# Mutations in an antibody Fv modelled against CynR

The target was the HTH-type transcriptional regulator CynR from Silicimonas sp., possibly a single domain of it.

Target sequence: MNPLTMKHLRYFEALARLGHFGRAAEDCAITQPALSMQIRELEEIVGAPLVERAARQIRLTALGEDFAARARDPARGRRAG

Starting Fv, numbered sequentially along each chain: VH: QVQLVQSGAEVKKPGASVKVSCKASGYTFTDYYMHWVRQAPGQGLEYMGWIYPEDGDTNYAQKFQGRVTMTRDTSISTVYMEVRRLRSDDTAVYYCATKLRNTSVWGQGTLVTVSS VL: DIVMTQSPSSLSASVGDRVTITCRASQNIYNVLHWYQHEPGKAPKLLIYAASKLGGGVTSRFSGSGSGTDFTLTISTLQPEDFATYYCLQQYLDSGTFGGGTKVDIK

This is the structural model for those sequences.
């Protein structure tokens, strides 16, 4: 299995904060295709979408919002889903 | 044809170390985590940790912190797992494993026997 | 340190029975839970990943459900080839823990 790692958290936090794949990729110093792949891997790891692809702008799913809170502070993040 | 091939069985004395190899083929070695799992006789599966071959980053289960070291050689697509200060309760079959999308691939297992 | 409590530890059932096996995590692990089948003398086999997604080449008699802390593996119609030990595995946030396993014996 691919474990859920701190790298996944860092990439997702950047996407959640910046609201744009291109800007998040620049912030993380990787390509946009690489960021997109990492987010897709993360969604496979957690078993559900974290990002709504069909929205006019980037929007998080309900699970994505909870996960973004944990990504900002994994040591103090919420423990309940 | 994805394949993980492990080194052969080992017999060791208490206090020694063992290093098991796992050679990967048929996929991009650096793109996927490699996991190590063991099973002692009559016991369940026990997770040991992972290595990410691209950068060599590792994570070890707390039970193995300080006794286990995982390394890789990307030039031959091989991961190594070493257990130091062996005890008789380290007798087990040791597996390497990876996940490729919706499937897992496991090595054939390496029996390590620790006896005086 | 995430503890996985798997039950039952063993069971016996007849061919055709519906079998359920549960795992409980000591904290929220979202859907980062996987199910493995382990037959003696063989490598473990992925059955279910991400709590509910069927592994490649796995018969649809197997299904997984649950999220957060409570997870279930179901075998809808037990077959002779399902004699094995079953394990859950969590891999949430740089950790990994197998459940204690459930040995399924076929009558």
């Amino acid at each position: 299995m691919n474990p859920l790692t701190m790298k996944h958290l860092r990439y997702f936090e950047a996407l959640a904060r910046l609201g744009h794949f291109g800007r998040a990729a620049e912030d993380c110093a990787i390509t946009q295709p690489a960021l997109s792949m990492q987010i897709r891997e993360l969604e496979e790891i957690v078993g559900a979408p974290l990002v709504e692809r069909a929205a006019r702008q980037i929007r998080l799913t309900a699970l994505g919002e909870d996960f973004a809170a944990r990504a900002r502070d994994p040591a103090r993040g919420r423990r309940a889903g | 044809q994805v394949q993980l091939v492990q080194s052969g069985a080992e017999v060791k004395k208490p206090g020694a170390s063992v290093k098991v190899s796992c050679k990967a083929s048929g996929y991009t070695f650096t793109d996927y985590y490699m996991h190590w799992v063991r099973q002692a006789p009559g016991q369940g599966l026990e997770y040991m940790g992972w290595i990410y071959p691209e950068d060599g980053d590792t994570n070890y289960a707390q039970k193995f912190q300080g006794r286990v070291t995982m390394t890789r050689d990307t030039s031959i697509s091989t991961v190594y797992m070493e257990v130091r200060r062996l005890r008789s309760d380290d007798t087990a079959v040791y597996y390497c494993a990876t996940k490729l999308r919706n499937t897992s691939v496991w090595g054939q297992g390496t029996l390590v026997t620790v006896s005086s | 340190d995430i503890v996985m409590t798997q039950s039952p530890s063993s069971l016996s059932a007849s061919v055709g029975d519906r079998v359920t096996i549960t795992c409980r995590a000591s904290q929220n692990i979202y859907n980062v839970l996987h199910w493995y089948q382990h037959e003696p003398g063989k490598a473990p086999k992925l059955l279910i990943y991400a709590a509910s997604k069927l592994g490649g080449g796995v018969t649809s008699r197997f299904s997984g459900s649950g999220s957060g802390t409570d997870f279930t593996l179901t075998i809808s119609t037990l077959q002779p080839e399902d004699f094995a030990t079953y394990y859950c595995l969590q891999q949430y946030l740089d950790s990994g823990t197998f459940g204690g396993g459930t040995k399924v014996d076929i009558k």

All structures and changes in binding described here were computed, and none was measured.

## Light-chain L93I

Light-chain Leu93, in CDR-L3, rested against target Leu9 and formed a backbone hydrogen bond with target Leu4. For the L93I design, predicted binding deteriorated, and the starting sequence remained the parent.

Isoleucine kept the bond and touched target Leu4, Met6 and Leu9, but light-chain Tyr30 lost its packing against target Asp66, and light-chain Gln91 lost target Pro3. Branching closer to the backbone may have disturbed the neighbouring residues.

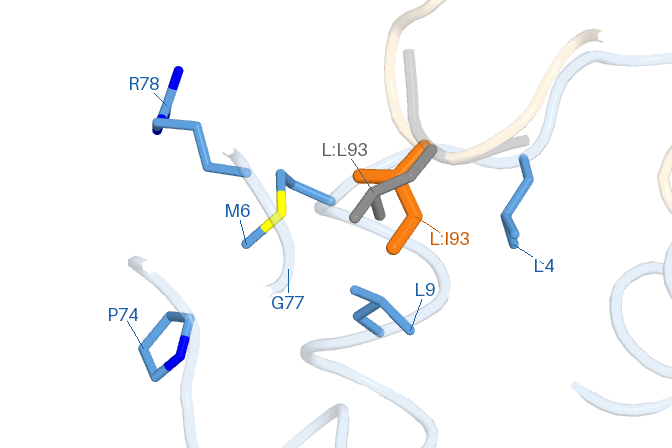
Light-chain L93I, with the old side chain gray, the new one orange and target residues, including Leu4, Met6 and Leu9, blue. Each close-up shows one of several predicted models, with close polar atoms joined by dashes; some don't hold up in repeat predictions, and the text doesn't count them.

## Heavy-chain Y33V

Heavy-chain Tyr33, in CDR-H1, lay against target Asn2, Pro3 and Thr5. Following Y33V, the modelled complex showed improved binding, and this design became the parent sequence.

The pose shifted. Valine gave up Thr5, stayed against Asn2 and Pro3, and hydrogen-bonded to Asn2 through its backbone. Heavy-chain Asp31 also gained a backbone hydrogen bond to Asn2, and heavy-chain Lys99 gained one to the backbone of target Met1. A compact nonpolar side chain probably let the target's N-terminus settle closer to the heavy-chain loops.

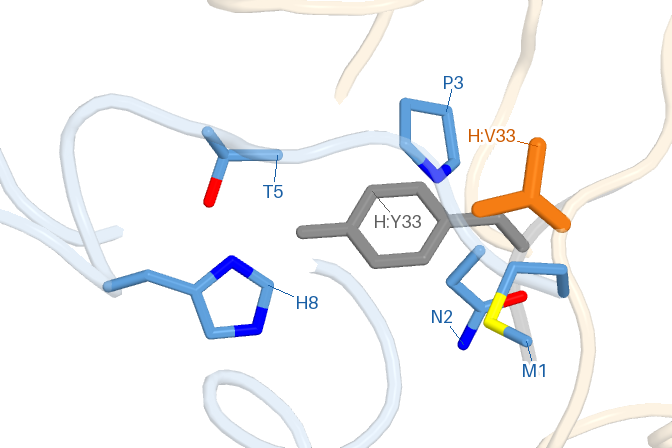
Heavy-chain Y33V beside target Met1, Asn2, Pro3 and Thr5.

## Light-chain Y30K

Light-chain Tyr30, in CDR-L1, covered target Leu63, Phe67 and Arg70 and hydrogen-bonded to target Asp66. The computed consequence of Y30K was a loss in binding, so the parent sequence was kept.

Lysine formed a salt bridge with Asp66 and still touched Phe67, but it left Leu63 and brought a positive charge near Arg70. Light-chain Leu93 gained a backbone hydrogen bond to target Arg79 while losing target Met6. The salt bridge apparently could not offset the repulsion and the missing ring.

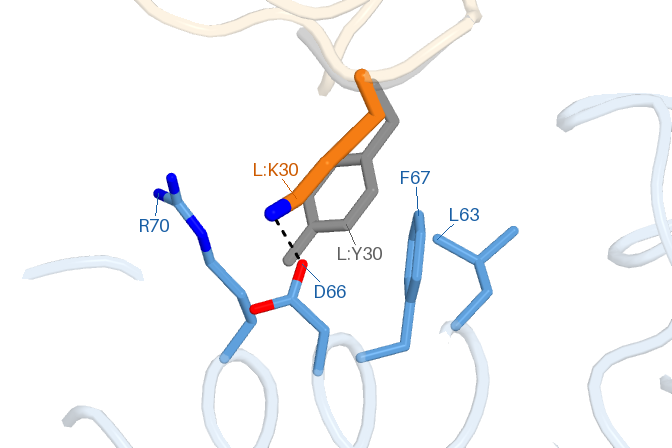
Light-chain Y30K with target Leu63, Asp66, Phe67 and Arg70.

## Heavy-chain D55T

Heavy-chain Asp55, in CDR-H2, only grazed target Lys7. With D55T, predicted binding went down, and the mutation was dropped.

Threonine made no lasting contact with the target. Opposite charges attract even without close packing, so the aspartate may have contributed more than its faint contact suggested.

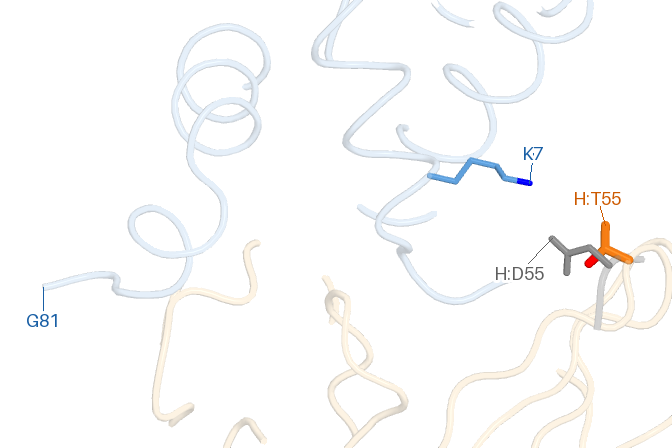
Heavy-chain D55T near target Lys7 and Gly81.

## Light-chain N31G

Light-chain Asn31, in CDR-L1, touched target Val46 and hydrogen-bonded to its backbone. N31G was expected to strengthen the complex, and it joined Y33V in the parent sequence.

Glycine lost the bond and merely brushed target Ile45 and Val46, while neighbouring light-chain Val32 gained packing against Val46. The extra room or backbone freedom may have let the two valines meet, a nonpolar contact possibly worth more than the hydrogen bond.

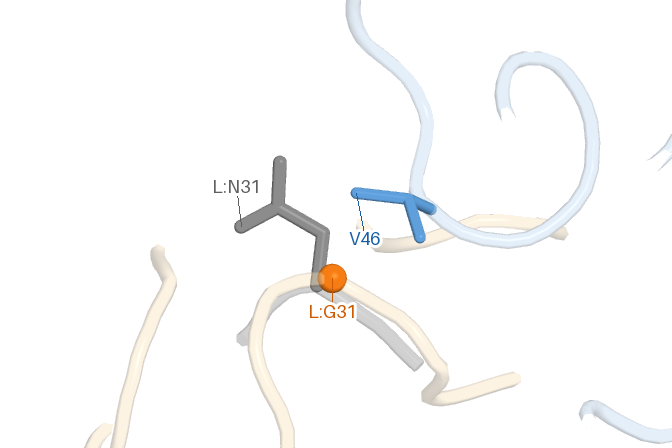
Light-chain N31G next to target Val46.

## Heavy-chain W50M

Heavy-chain Trp50, in CDR-H2, lay against target Pro3 and Thr5. For the W50M design, predicted binding deteriorated sharply, and tryptophan was retained.

The variant could not be placed reliably on the target, so its contacts were unknown. Proline stacks well on aromatic rings, and flexible methionine probably could not replace that broad, flat surface.

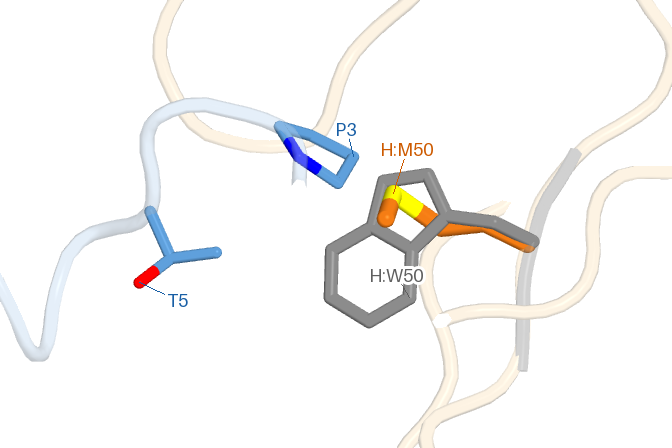
Heavy-chain W50M laid onto the parent's pose, with target Pro3 and Thr5.

## Heavy-chain K99Q

Heavy-chain Lys99, in CDR-H3, rested against target Met1 and shared a backbone hydrogen bond with it. Following K99Q, the modelled complex showed essentially unchanged binding, and the parent sequence stayed as it was.

Glutamine preserved both interactions. The position seemed to work through its backbone and the nonpolar stretch of its side chain, with little need for a positive charge.

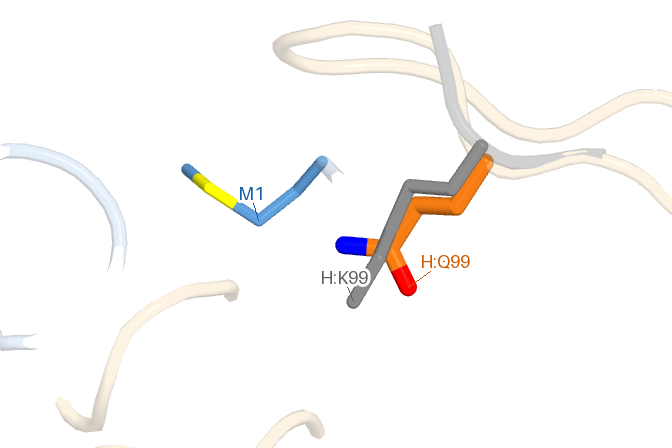
Heavy-chain K99Q beside target Met1.

## Light-chain L93Y

In the parent sequence, light-chain Leu93 now nestled among target Leu4, Thr5, Met6 and Leu9, still bonded to the Leu4 backbone. The computed consequence of L93Y was a large loss in binding, and it was not carried forward.

No dependable binding mode emerged. Tyrosine may have been too bulky and rigid here. Together with the isoleucine result, this suggested a site that selected for leucine's shape as well as its hydrophobicity.

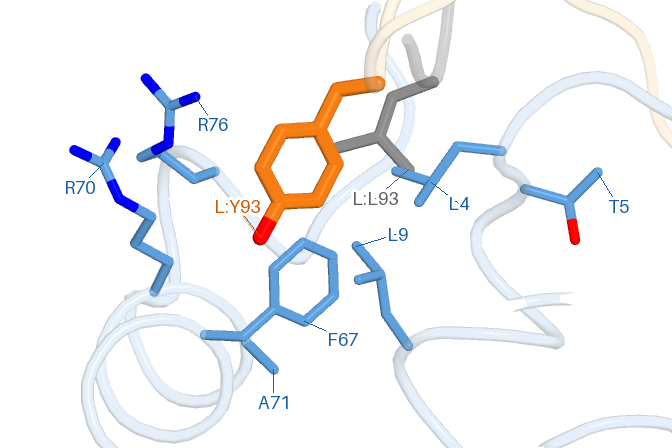
Light-chain L93Y with nearby target residues, including Leu4, Thr5 and Leu9.

## Heavy-chain V33N

Heavy-chain Val33 sat against target Asn2 and Pro3, with its backbone hydrogen-bonded to Asn2. With V33N, predicted binding fell steeply, so valine stayed.

Asparagine kept only a glancing contact with Pro3, and heavy-chain Leu100 lost a backbone hydrogen bond with target Met1. Being smaller than tyrosine was evidently not enough. A polar amide probably suited the proline ring poorly and loosened the hold on the N-terminus.

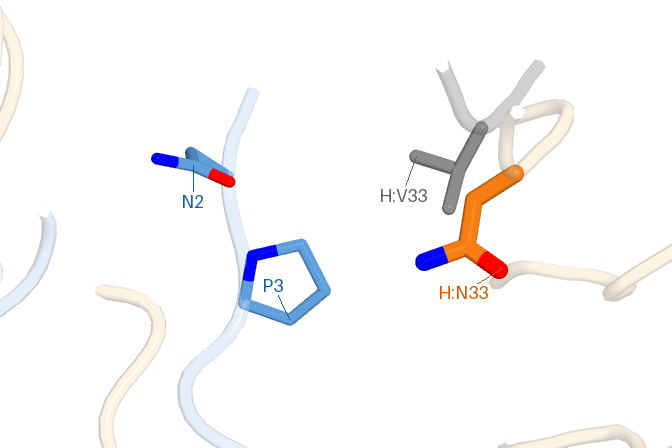
Heavy-chain V33N beside target Asn2 and Pro3.

## Light-chain D94N

Light-chain Asp94, in CDR-L3, had bonded to the backbone of target Leu4 in the starting design but had no persistent target contact in the parent sequence. D94N was expected to weaken the complex greatly and was discarded.

The variant's placement was uncertain, and the parent's contacts did not explain the result. An effect on loop shape or overall charge was possible.

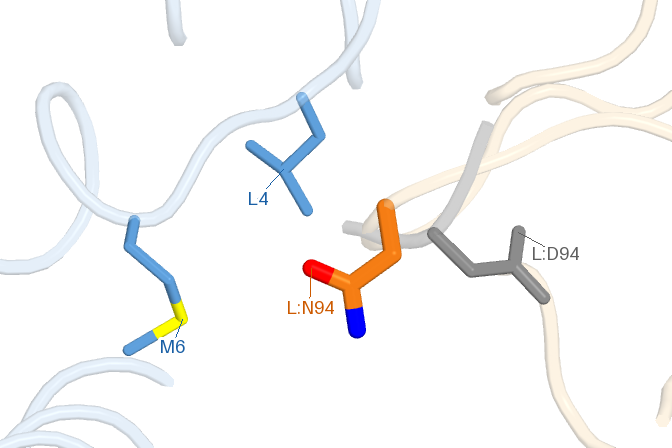
Light-chain D94N near target Leu4 and Met6.

## Light-chain Y92T

Light-chain Tyr92, in CDR-L3, leaned on target Leu4. For the Y92T design, predicted binding deteriorated severely, and the parent sequence was kept.

Modelling gave no trustworthy arrangement of the complex. Threonine was probably too short to cover Leu4, and losing the ring may also have unsettled the adjacent light-chain residues that bonded to the Leu4 backbone.

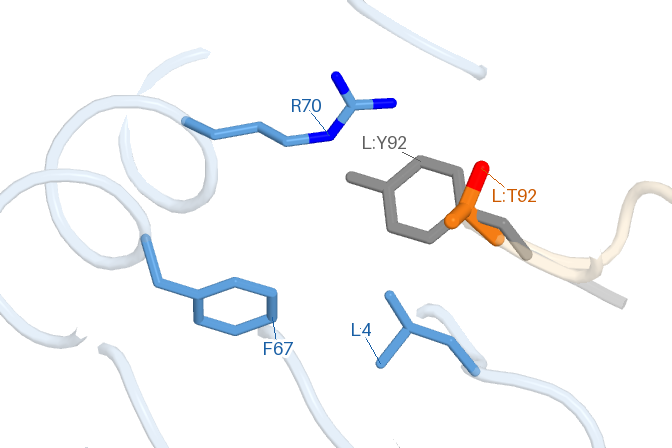
Light-chain Y92T with target Leu4, Phe67 and Arg70.

## Light-chain Y30P

Light-chain Tyr30 lay across target Leu63, Phe67 and Arg70, and in this parent it hydrogen-bonded to both Asp66 and Arg70. Following Y30P, the modelled complex showed badly impaired binding, so tyrosine remained.

Proline touched Phe67 and Arg70 but lost Leu63 and the hydrogen bonds, while light-chain Val32 came away from target Val46. New hydrogen bonds, from light-chain Asn28 to Arg70 and from light-chain Lys53 to the backbone of target Gly47, did not compensate. Proline lacked tyrosine's reach and hydroxyl, and may also have distorted the loop.

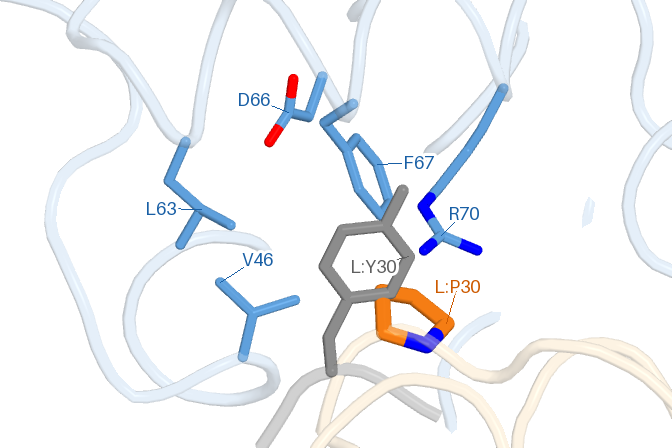
Light-chain Y30P with target Val46, Leu63, Asp66, Phe67 and Arg70.

## Light-chain Y30K with Gly31 present

Lysine again replaced light-chain Tyr30, removing the ring that spanned target Leu63, Asp66, Phe67 and Arg70, this time in a parent carrying N31G. The computed consequence was a large loss in binding, and the mutation was dropped.

Unlike the earlier lysine design, this one had no well-defined position on the target. The missing ring and the charge near Arg70 probably counted against it again, and the adjacent glycine may have made the loop less forgiving.

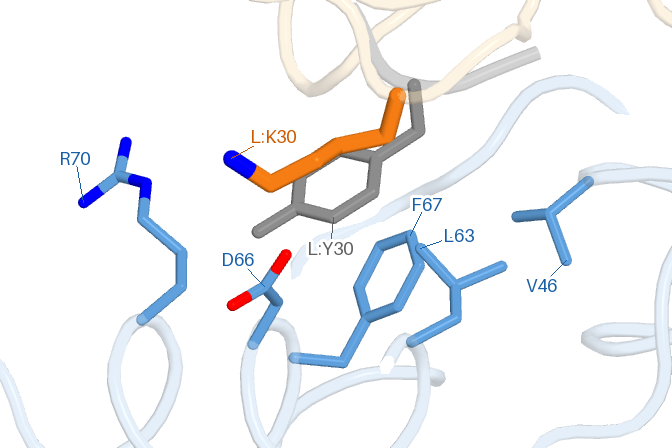
Light-chain Y30K in the Gly31 background, with target Val46, Leu63, Asp66, Phe67 and Arg70.

## Heavy-chain V33D

V33D put an acidic side chain where heavy-chain Val33 met target Asn2 and Pro3. Predicted binding went far down, and valine was retained.

The variant could not be docked with confidence. Burying a charge against Pro3 was likely costly, which agreed with the asparagine result in pointing to a nonpolar position.

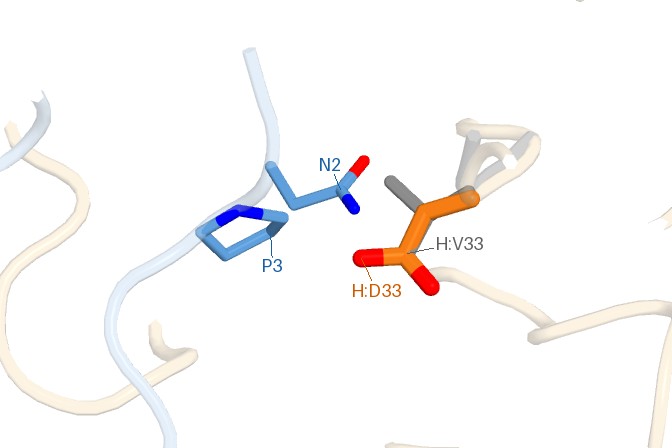
Heavy-chain V33D laid onto the parent's pose, with target Asn2 and Pro3.

## Light-chain H34F

Light-chain His34, in CDR-L1, made only marginal contact with target Met1. H34F was expected to strengthen the complex and was carried forward.

Phenylalanine settled against Met1, and light-chain Tyr92 gained contact with target Phe67. A slightly larger, nonpolar ring probably enclosed the methionine side chain better than the polar imidazole had.

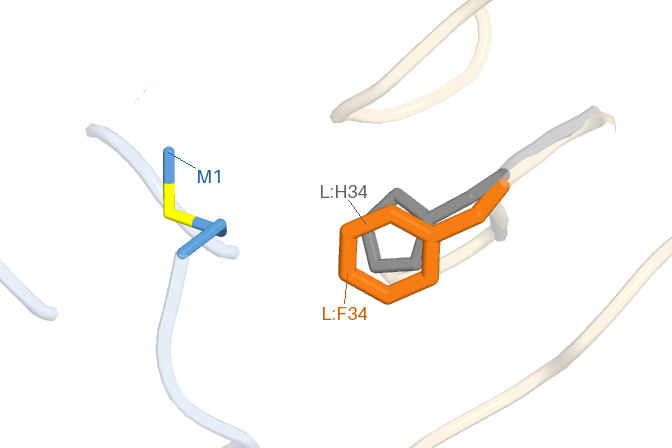
Light-chain H34F beside target Met1.

## The resulting design

The best design overall combined heavy-chain Y33V with light-chain N31G and H34F. Its predicted binding was far better than that of the starting Fv, although the modelled interface was only moderately confident.

Final sequence: VH: QVQLVQSGAEVKKPGASVKVSCKASGYTFTDYVMHWVRQAPGQGLEYMGWIYPEDGDTNYAQKFQGRVTMTRDTSISTVYMEVRRLRSDDTAVYYCATKLRNTSVWGQGTLVTVSS VL: DIVMTQSPSSLSASVGDRVTITCRASQNIYGVLFWYQHEPGKAPKLLIYAASKLGGGVTSRFSGSGSGTDFTLTISTLQPEDFATYYCLQQYLDSGTFGGGTKVDIK

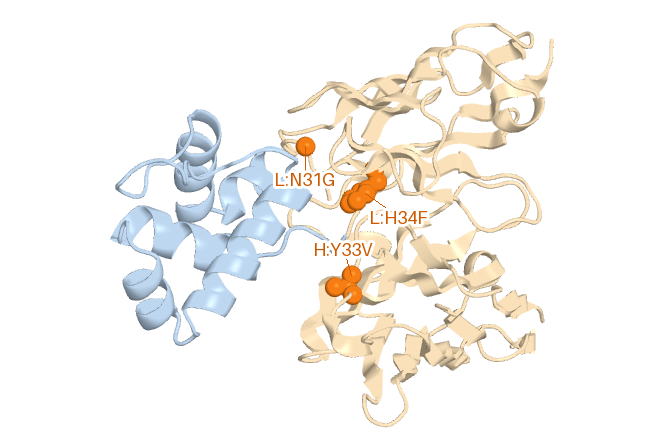
The whole final complex, with the target pale blue, the binder pale orange and the side chains that differ from the start as orange spheres.

## What the predictions favored against CynR

The target's N-terminal loop carried much of the interface. The predictions favored a nonpolar ring near Met1, supplied by light-chain Phe34 alongside light-chain Tyr49. Beside Pro3 they favored compact, nonpolar heavy-chain Val33 and the broad ring of heavy-chain Trp50. Around Leu4 they favored aromatic light-chain Tyr92 and light-chain Leu93, which also reached Met6 and Leu9. Backbone hydrogen bonds held Met1, Asn2 and Leu4, and heavy-chain position 99 accepted glutamine as readily as lysine.

On the target's helices, light-chain Tyr30 suited Leu63, Asp66, Phe67 and Arg70 by combining a ring with a hydroxyl. Glycine at light-chain position 31 appeared to help neighbouring Val32 meet target Val46. The final model also had salt bridges from heavy-chain Asp55 to target Lys7 and from heavy-chain Arg101 to target Glu44, though Arg101 was never varied.

The predictions disfavored polar or charged residues at heavy-chain position 33, isoleucine or tyrosine at light-chain position 93, and removal of the aromatic rings at heavy-chain position 50 and light-chain positions 30 and 92. They also disfavored neutralizing heavy-chain Asp55 or light-chain Asp94, even though these had little or no direct target contact when they were mutated.